Designing a minibinder for a GNAT family acetyltransferase

Target, the acetyltransferase from Anaerofustis stercorihominis: MEIVKADINDFEIVKNITHDTIREVYPRYYSKGAVDFFLSHHSVNNIKEDLHNNRVYLIKENDEYIATVTINDNAINRFFVLPHFQGMGYGSRILDIIEKKILDKFETVSIDASFPAVSLYLKREYKYTSYHKLKTDNGDYLCYSEMELERS

Starting binder, 78 residues: GILIAGAPGYDEDDIALLKIVKEKHPEYYDENGELYQSEKFVDMMMAIVKARADMIENGEYDLDAYKKVAEEIAEEYS

Computed backbone of the complex, before any changes:
Amino acid sequence: MEIVKADINDFEIVKNITHDTIREVYPRYYSKGAVDFFLSHHSVNNIKEDLHNNRVYLIKENDEYIATVTINDNAINRFFVLPHFQGMGYGSRILDIIEKKILDKFETVSIDASFPAVSLYLKREYKYTSYHKLKTDNGDYLCYSEMELERS
Amino acid sequence: GILIAGAPGYDEDDIALLKIVKEKHPEYYDENGELYQSEKFVDMMMAIVKARADMIENGEYDLDAYKKVAEEIAEEYS
Repeated sequence: MEIVKADINDFEIVKNITHDTIREVYPRYYSKGAVDFFLSHHSVNNIKEDLHNNRVYLIKENDEYIATVTINDNAINRFFVLPHFQGMGYGSRILDIIEKKILDKFETVSIDASFPAVSLYLKREYKYTSYHKLKTDNGDYLCYSEMELERS
Repeated sequence: GILIAGAPGYDEDDIALLKIVKEKHPEYYDENGELYQSEKFVDMMMAIVKARADMIENGEYDLDAYKKVAEEIAEEYS
């Protein structure tokens, strides 16, 4: 498993990992309007901006890109593992590296966790800092949790 | 803006929770099994999440205890 910095030429790979994973996983946890909200939130323009600012990483396994992570200062802003590669420990192995990288420079790691992610972060000793309920433009509701890991 | 970090993996605790919710509240879902009653679902899920956080903080968390609390909360939202 190798973590590599992505550039603008990797836009389609980053977008596809993000959107394909949302479309497959999020309907278990979110209504249709909320799923559409998440797809719009991870827009073409937002992904390109993060790539332009050198915030985006890809994870490579056996010559295949299987995950992406976006880091801005102490925040993990976008972190998706392709559904076929989930449940195999990749998420935790990626977080081991990313958390160390952030905590070398910052006192905390910050994340806004969607439902599919919360249990992973709790088992890694992240703590809830806030809970949010949001009504989307489509009229559907979603919630997410702000979570934080402190340097030990 | 909302900085939602994604889907890093499956977790058996979340799968078990969703099964409890579907069993207690089939009316939140349509004929295809897709969630449509999003407000009541979100309100219930926020209560469950807060209860889990309390259990962890008090050193009382384990999966069976969590399922029991989640089931009790889900019944309150009937």

The binder's N-terminal loop lies beside the target's F79–V81 strand. Its first helix sits near target Y29, and its second runs from target Y141 and K133 past F115 to L122. All structures and binding outcomes here are computed, not measured.

Round 1. Q: What does V49→K do in the binder's second helix? A: Predicted affinity decreases. Valine rests against target Y128 and Y131, whereas lysine touches target F115 and hydrogen-bonds to S119. The distant binder loop also loses backbone bonds to target S114 and V81. A compact nonpolar group probably suits this aromatic patch better. The starting design remains the running best.

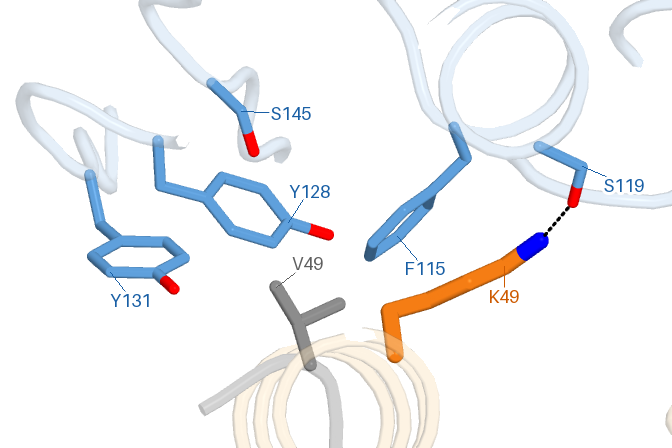
V49→K near target F115, S119, Y128 and Y131, with the old side chain gray, the new one orange and target residues blue. Only one of the repeated predictions is pictured each time, with dashes for its possible hydrogen bonds; the discussion ignores those that don't recur across predictions.

Round 2. Q: How does G9→D fare in the N-terminal loop? A: It gives a better predicted binder. Glycine only grazes target Q86 and P116, while aspartate hydrogen-bonds to the backbone of target G87, plausibly anchoring the loop. Binder V42 also gains contact with target F115, though binder D13 loses its salt bridge to target K123. This becomes the running best.

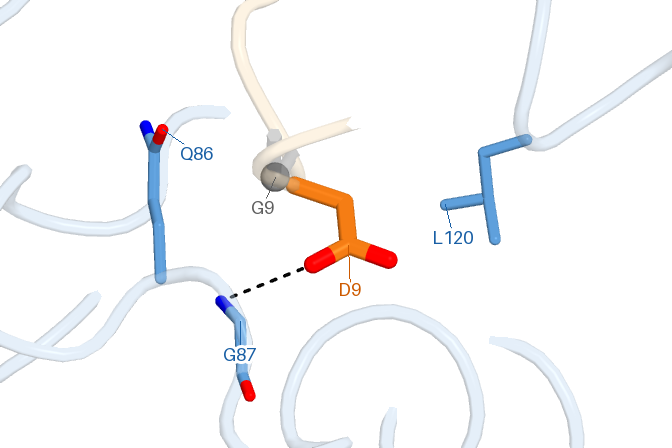
G9→D beside target Q86, G87 and L120.

Round 3. Q: What follows from G6→R, earlier in that loop? A: Predicted affinity decreases sharply. Glycine's backbone hydrogen-bonds to target Y26 and S114. Arginine's pairs with target F79 instead, and binder A7 loses its backbone bond to target V81. The long side chain seems to push the loop out of register.

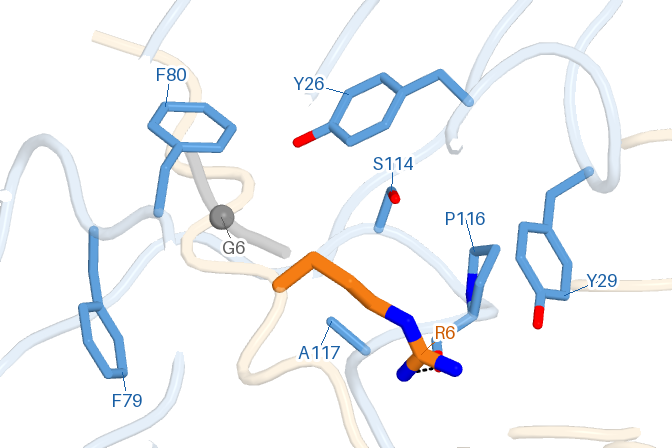
G6→R among target Y26, F79, F80 and S114.

Round 4. Q: What is the effect of E39→A in the second helix? A: The result is a poorer predicted binder. Glutamate forms a salt bridge with target K133 and a hydrogen bond with target Y141. Alanine still touches Y141 but offers neither a charge nor a hydrogen-bonding side chain, which likely explains the decline.

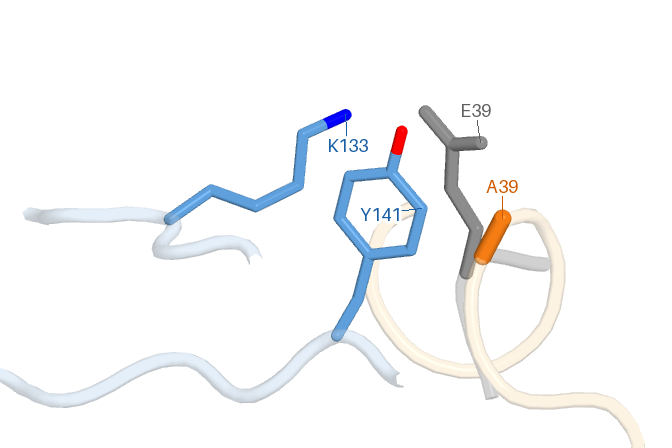
E39→A beside target K133 and Y141.

Round 5. Q: How does the loop respond to G6→A? A: Predicted affinity decreases by a large margin. Alanine touches target Y26 and F80 and pairs with the F79 backbone, but glycine's hydrogen bonds vanish, as does binder A7's pairing with target F79 and V81. Even a methyl group appears too much, whether for lack of room or because the backbone needs glycine's flexibility.

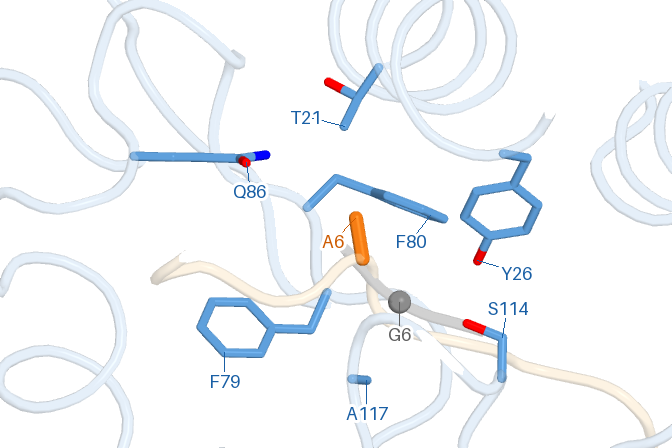
G6→A among target Y26, F79, F80 and S114.

Round 6. Q: What happens with E39→F in the second helix? A: Predicted affinity decreases. The ring lies against target Y141, but the hydrogen bond to it and the salt bridge to target K133 are gone. Binder V42 and M46 also leave target F115. Aromatic contact apparently cannot replace glutamate's polar bonds.

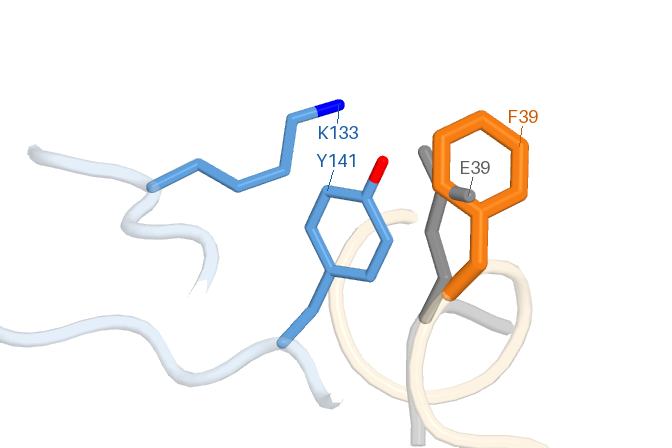
E39→F beside target K133 and Y141.

Round 7. Q: Where does the loop mutation A7→D lead? A: It leads to a poorer predicted binder. Alanine nestles against target V25 and F80 while its backbone pairs with target F79 and V81. Aspartate keeps only the backbone bond to target Q86. A carboxylate is probably costly to bury in such nonpolar surroundings.

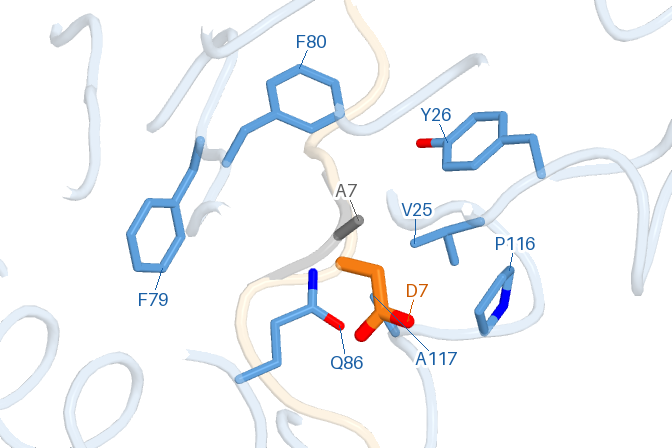
A7→D near target V25, F79, F80 and Q86.

Round 8. Q: What does R52→N do late in the second helix? A: Predicted affinity decreases. Arginine sits near the like charge of target K123, while neutral asparagine just brushes target L122. Relieving that repulsion might be expected to help, and the contacts do not clearly explain why it does not. Elsewhere, hydrogen bonds reshuffle and binder V42 leaves target F115.

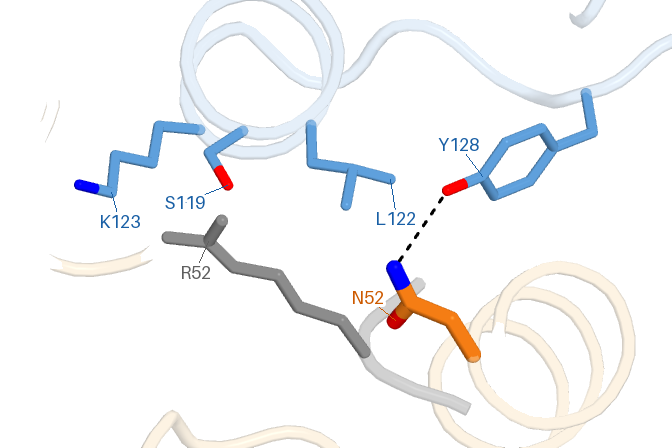
R52→N near target L122 and K123.

Round 9. Q: How does F41→L fare in the same helix? A: This is a much poorer predicted binder. Phenylalanine rests against target Y29, whereas leucine finds no lasting partner. Binder V42 and M46 lose target F115 too. Being hydrophobic seems insufficient here without the ring's reach and flat face.

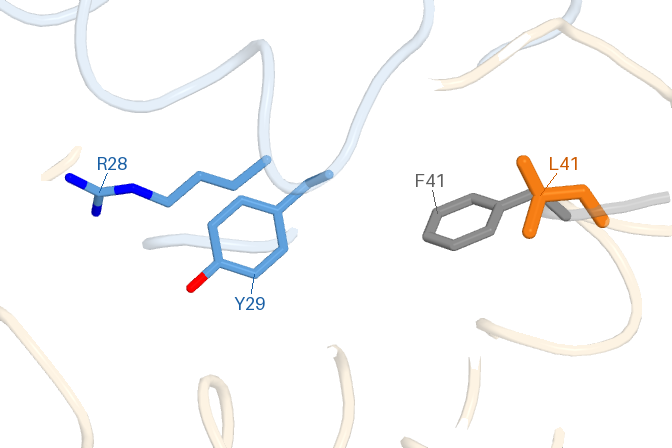
F41→L near target R28 and Y29.

Round 10. Q: What comes of D9→Y in the loop? A: Predicted affinity decreases steeply. Tyrosine trades aspartate's hydrogen bond to target G87 for contact with target Q86, G91 and L120. Binder G6 and A7 lose backbone bonds to target Y26, S114 and V81, suggesting that fitting the ring dislodges the loop.

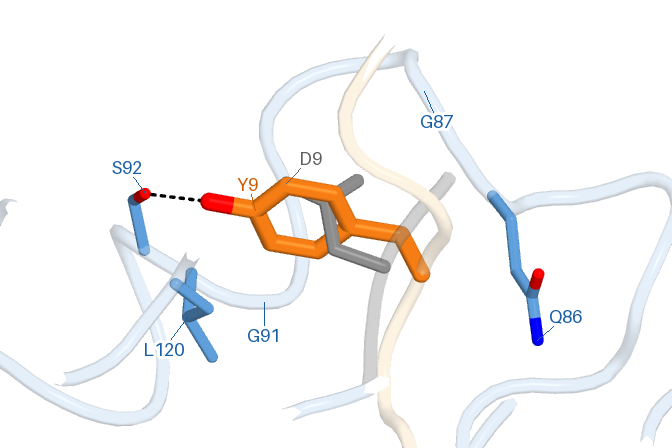
D9→Y among target Q86, G87, G91 and L120.

Round 11. Q: What is the outcome of G6→F in that loop? A: The design is a far poorer predicted binder. The pose shifts, with the ring lodging against target F79, V81, G91 and L120. Glycine's bonds to target Y26 and S114 are lost, along with binder A7's strand pairing. As with arginine and alanine, a side chain here seems incompatible with the loop's original path.

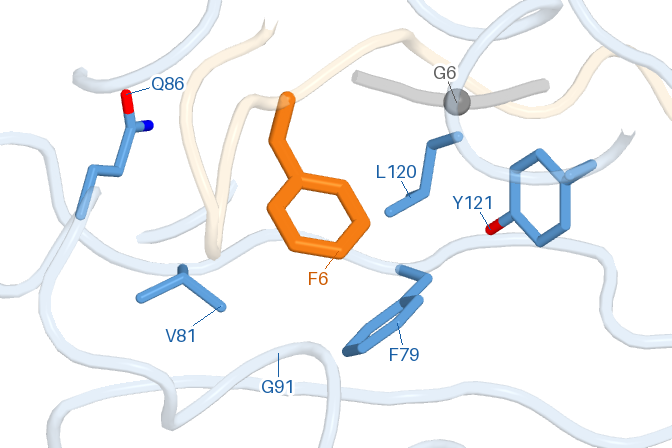
G6→F near target F79, V81, G91 and L120, with the old binder overlaid on the new pose.

Round 12. Q: What does L18→Y do in the first helix? A: Predicted affinity decreases greatly. Leucine touches target R28 and Y29, and tyrosine retains only Y29. Binder S38 loses its hold on target D140 and Y141, while binder Q37 picks up target Y30, S31 and Y141. The larger ring may be nudging the second helix out of place.

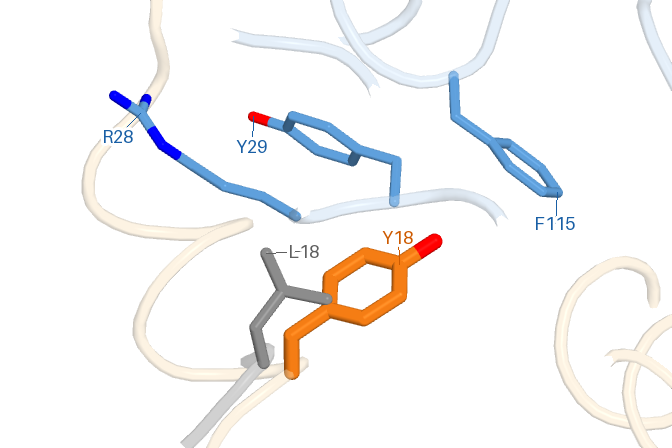
L18→Y near target R28, Y29 and F115.

Round 13. Q: How does the second helix take E39→I? A: A poorer predicted binder results. Isoleucine touches target K133 and Y141, just as glutamate reaches them, but forms no salt bridge or hydrogen bond. Binder V42 and M46 also lose target F115. Filling the space appears to matter less than matching the charge.

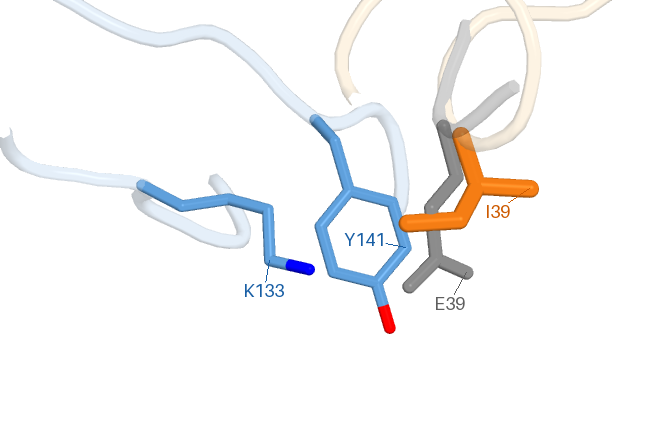
E39→I beside target K133 and Y141.

Round 14. Q: What follows from I56→P near that helix's end? A: Predicted affinity decreases. Isoleucine leans on target L122, while proline keeps no consistent contact with the target. Proline also lacks the amide hydrogen used in helical bonding, so it may distort the helix as well as remove a hydrophobic contact.

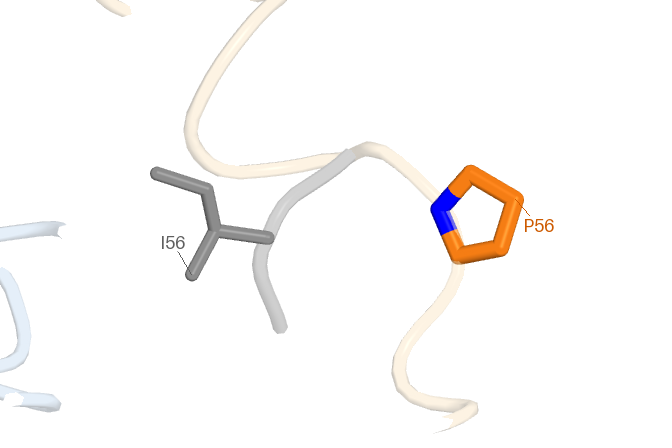
I56→P, with the old binder overlaid on the new pose and no target residue near enough to draw.

Round 15. Q: What about E39→Y, earlier in the helix? A: It makes a poorer predicted binder. Tyrosine touches target Y141, but its hydroxyl restores neither glutamate's hydrogen bond nor its salt bridge to target K133. As with alanine, phenylalanine and isoleucine, binder V42 also loses target F115. Glutamate's bonds may help seat the whole helix.

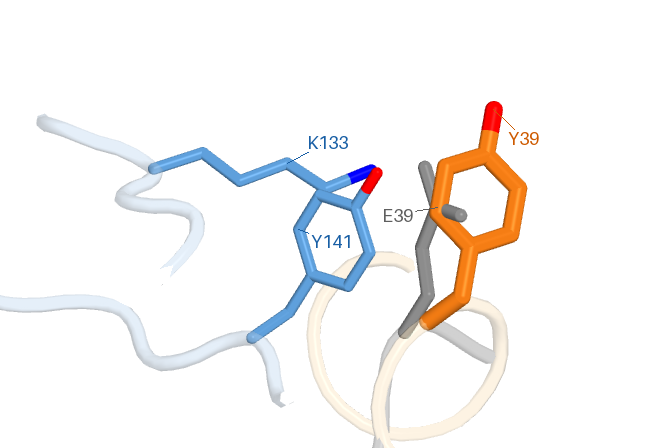
E39→Y beside target K133 and Y141.

Round 16. Q: What does V42→Q do one turn along? A: Predicted affinity increases. Glutamine keeps valine's contacts with target Y141, L142 and C143 and gives up F115 and K133. It also reaches target Y30 and hydrogen-bonds to the backbones of target Y29 and C143. Its amide probably helps by satisfying backbone groups that valine cannot. Nearby, binder S38 gains a hydrogen bond to target S31. This design, which retains D9, becomes the running best.

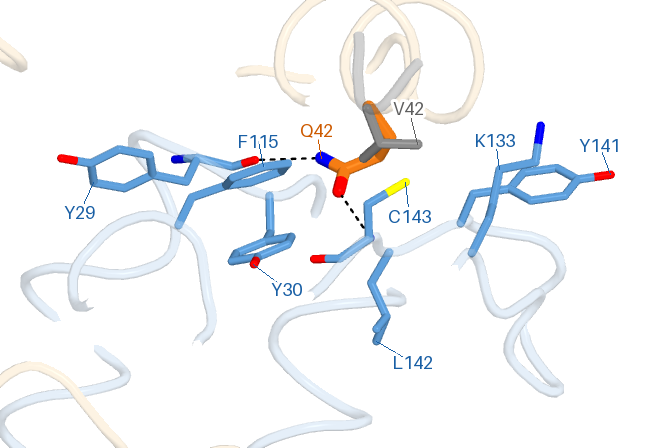
V42→Q among target Y29, Y30, Y141, L142 and C143.

Round 17. Q: How does E34→F fare in the loop between the helices? A: Predicted affinity decreases. Glutamate has no persistent target partner, while phenylalanine touches target Y29, Y30 and S31. However, binder S38 loses its bond to target S31, and binder M46 leaves target Y144. The added surface may not repay that disturbance.

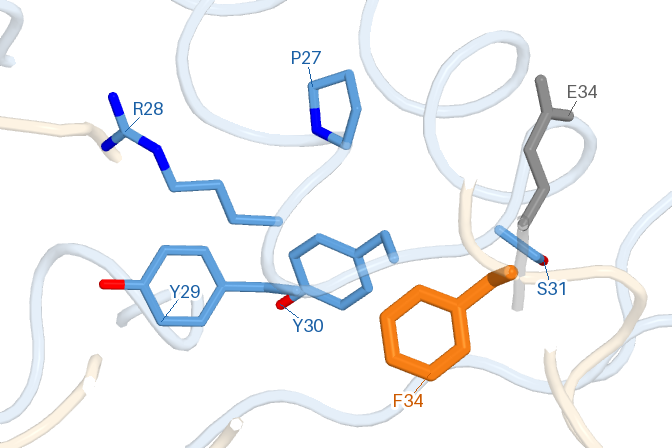
E34→F near target Y29, Y30 and S31, with the old binder overlaid on the new pose.

Round 18. Q: What is the effect of P8→A in the N-terminal loop? A: Predicted affinity is essentially unchanged. Proline touches target F79, A117 and L120, and alanine keeps only F79. Binder G6 swaps its bonds to target Y26 and S114 for one to F79, while binder A5 and A7 gain contact with target I111 and P116, respectively. Gains and losses seem to cancel, and the running best keeps proline.

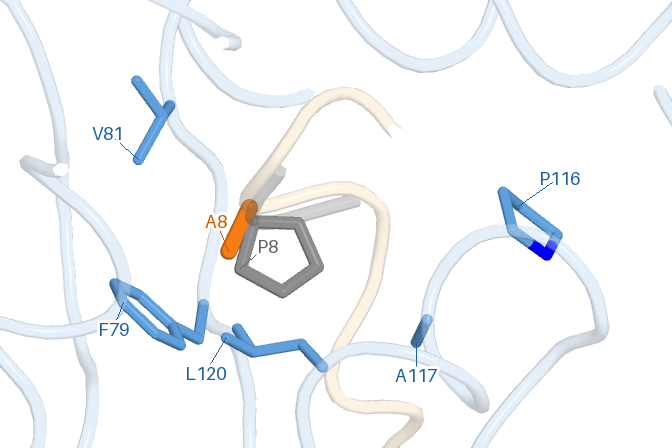
P8→A near target F79, P116, A117 and L120.

The best design overall comes from round 16 and carries G9→D + V42→Q. It is a far better predicted binder than the start, with a confidently modelled interface.

Final binder: GILIAGAPDYDEDDIALLKIVKEKHPEYYDENGELYQSEKFQDMMMAIVKARADMIENGEYDLDAYKKVAEEIAEEYS

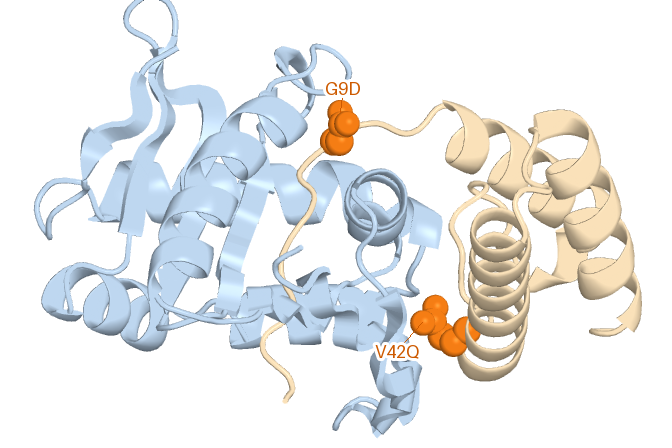
The final complex, with the target pale blue, the binder pale orange and the mutated side chains, D9 and Q42, as orange spheres.

For this target, the predictions favor a binder loop that pairs its backbone with target F79 and V81. That calls for glycine at binder position 6, a small nonpolar alanine at 7, and aspartate at 9 to reach target G87. Position 8 tolerates proline or alanine.

Along the helices, they favor binder L18 and the aromatic F41 against target Y29, the acidic E39 opposite target K133, and Q42 bonding to the target backbone at Y29 and C143. Farther on, nonpolar V49 and I56 suit the surface around target F115, Y128 and L122, and arginine fares better than asparagine at 52.

They disfavor every side chain tried at binder position 6, the charges tried at 7 and 49, neutral replacements at 39, proline at 56, and new aromatic rings at 9, 18 or 34. Added contacts tend not to raise predicted affinity when they displace established hydrogen bonds.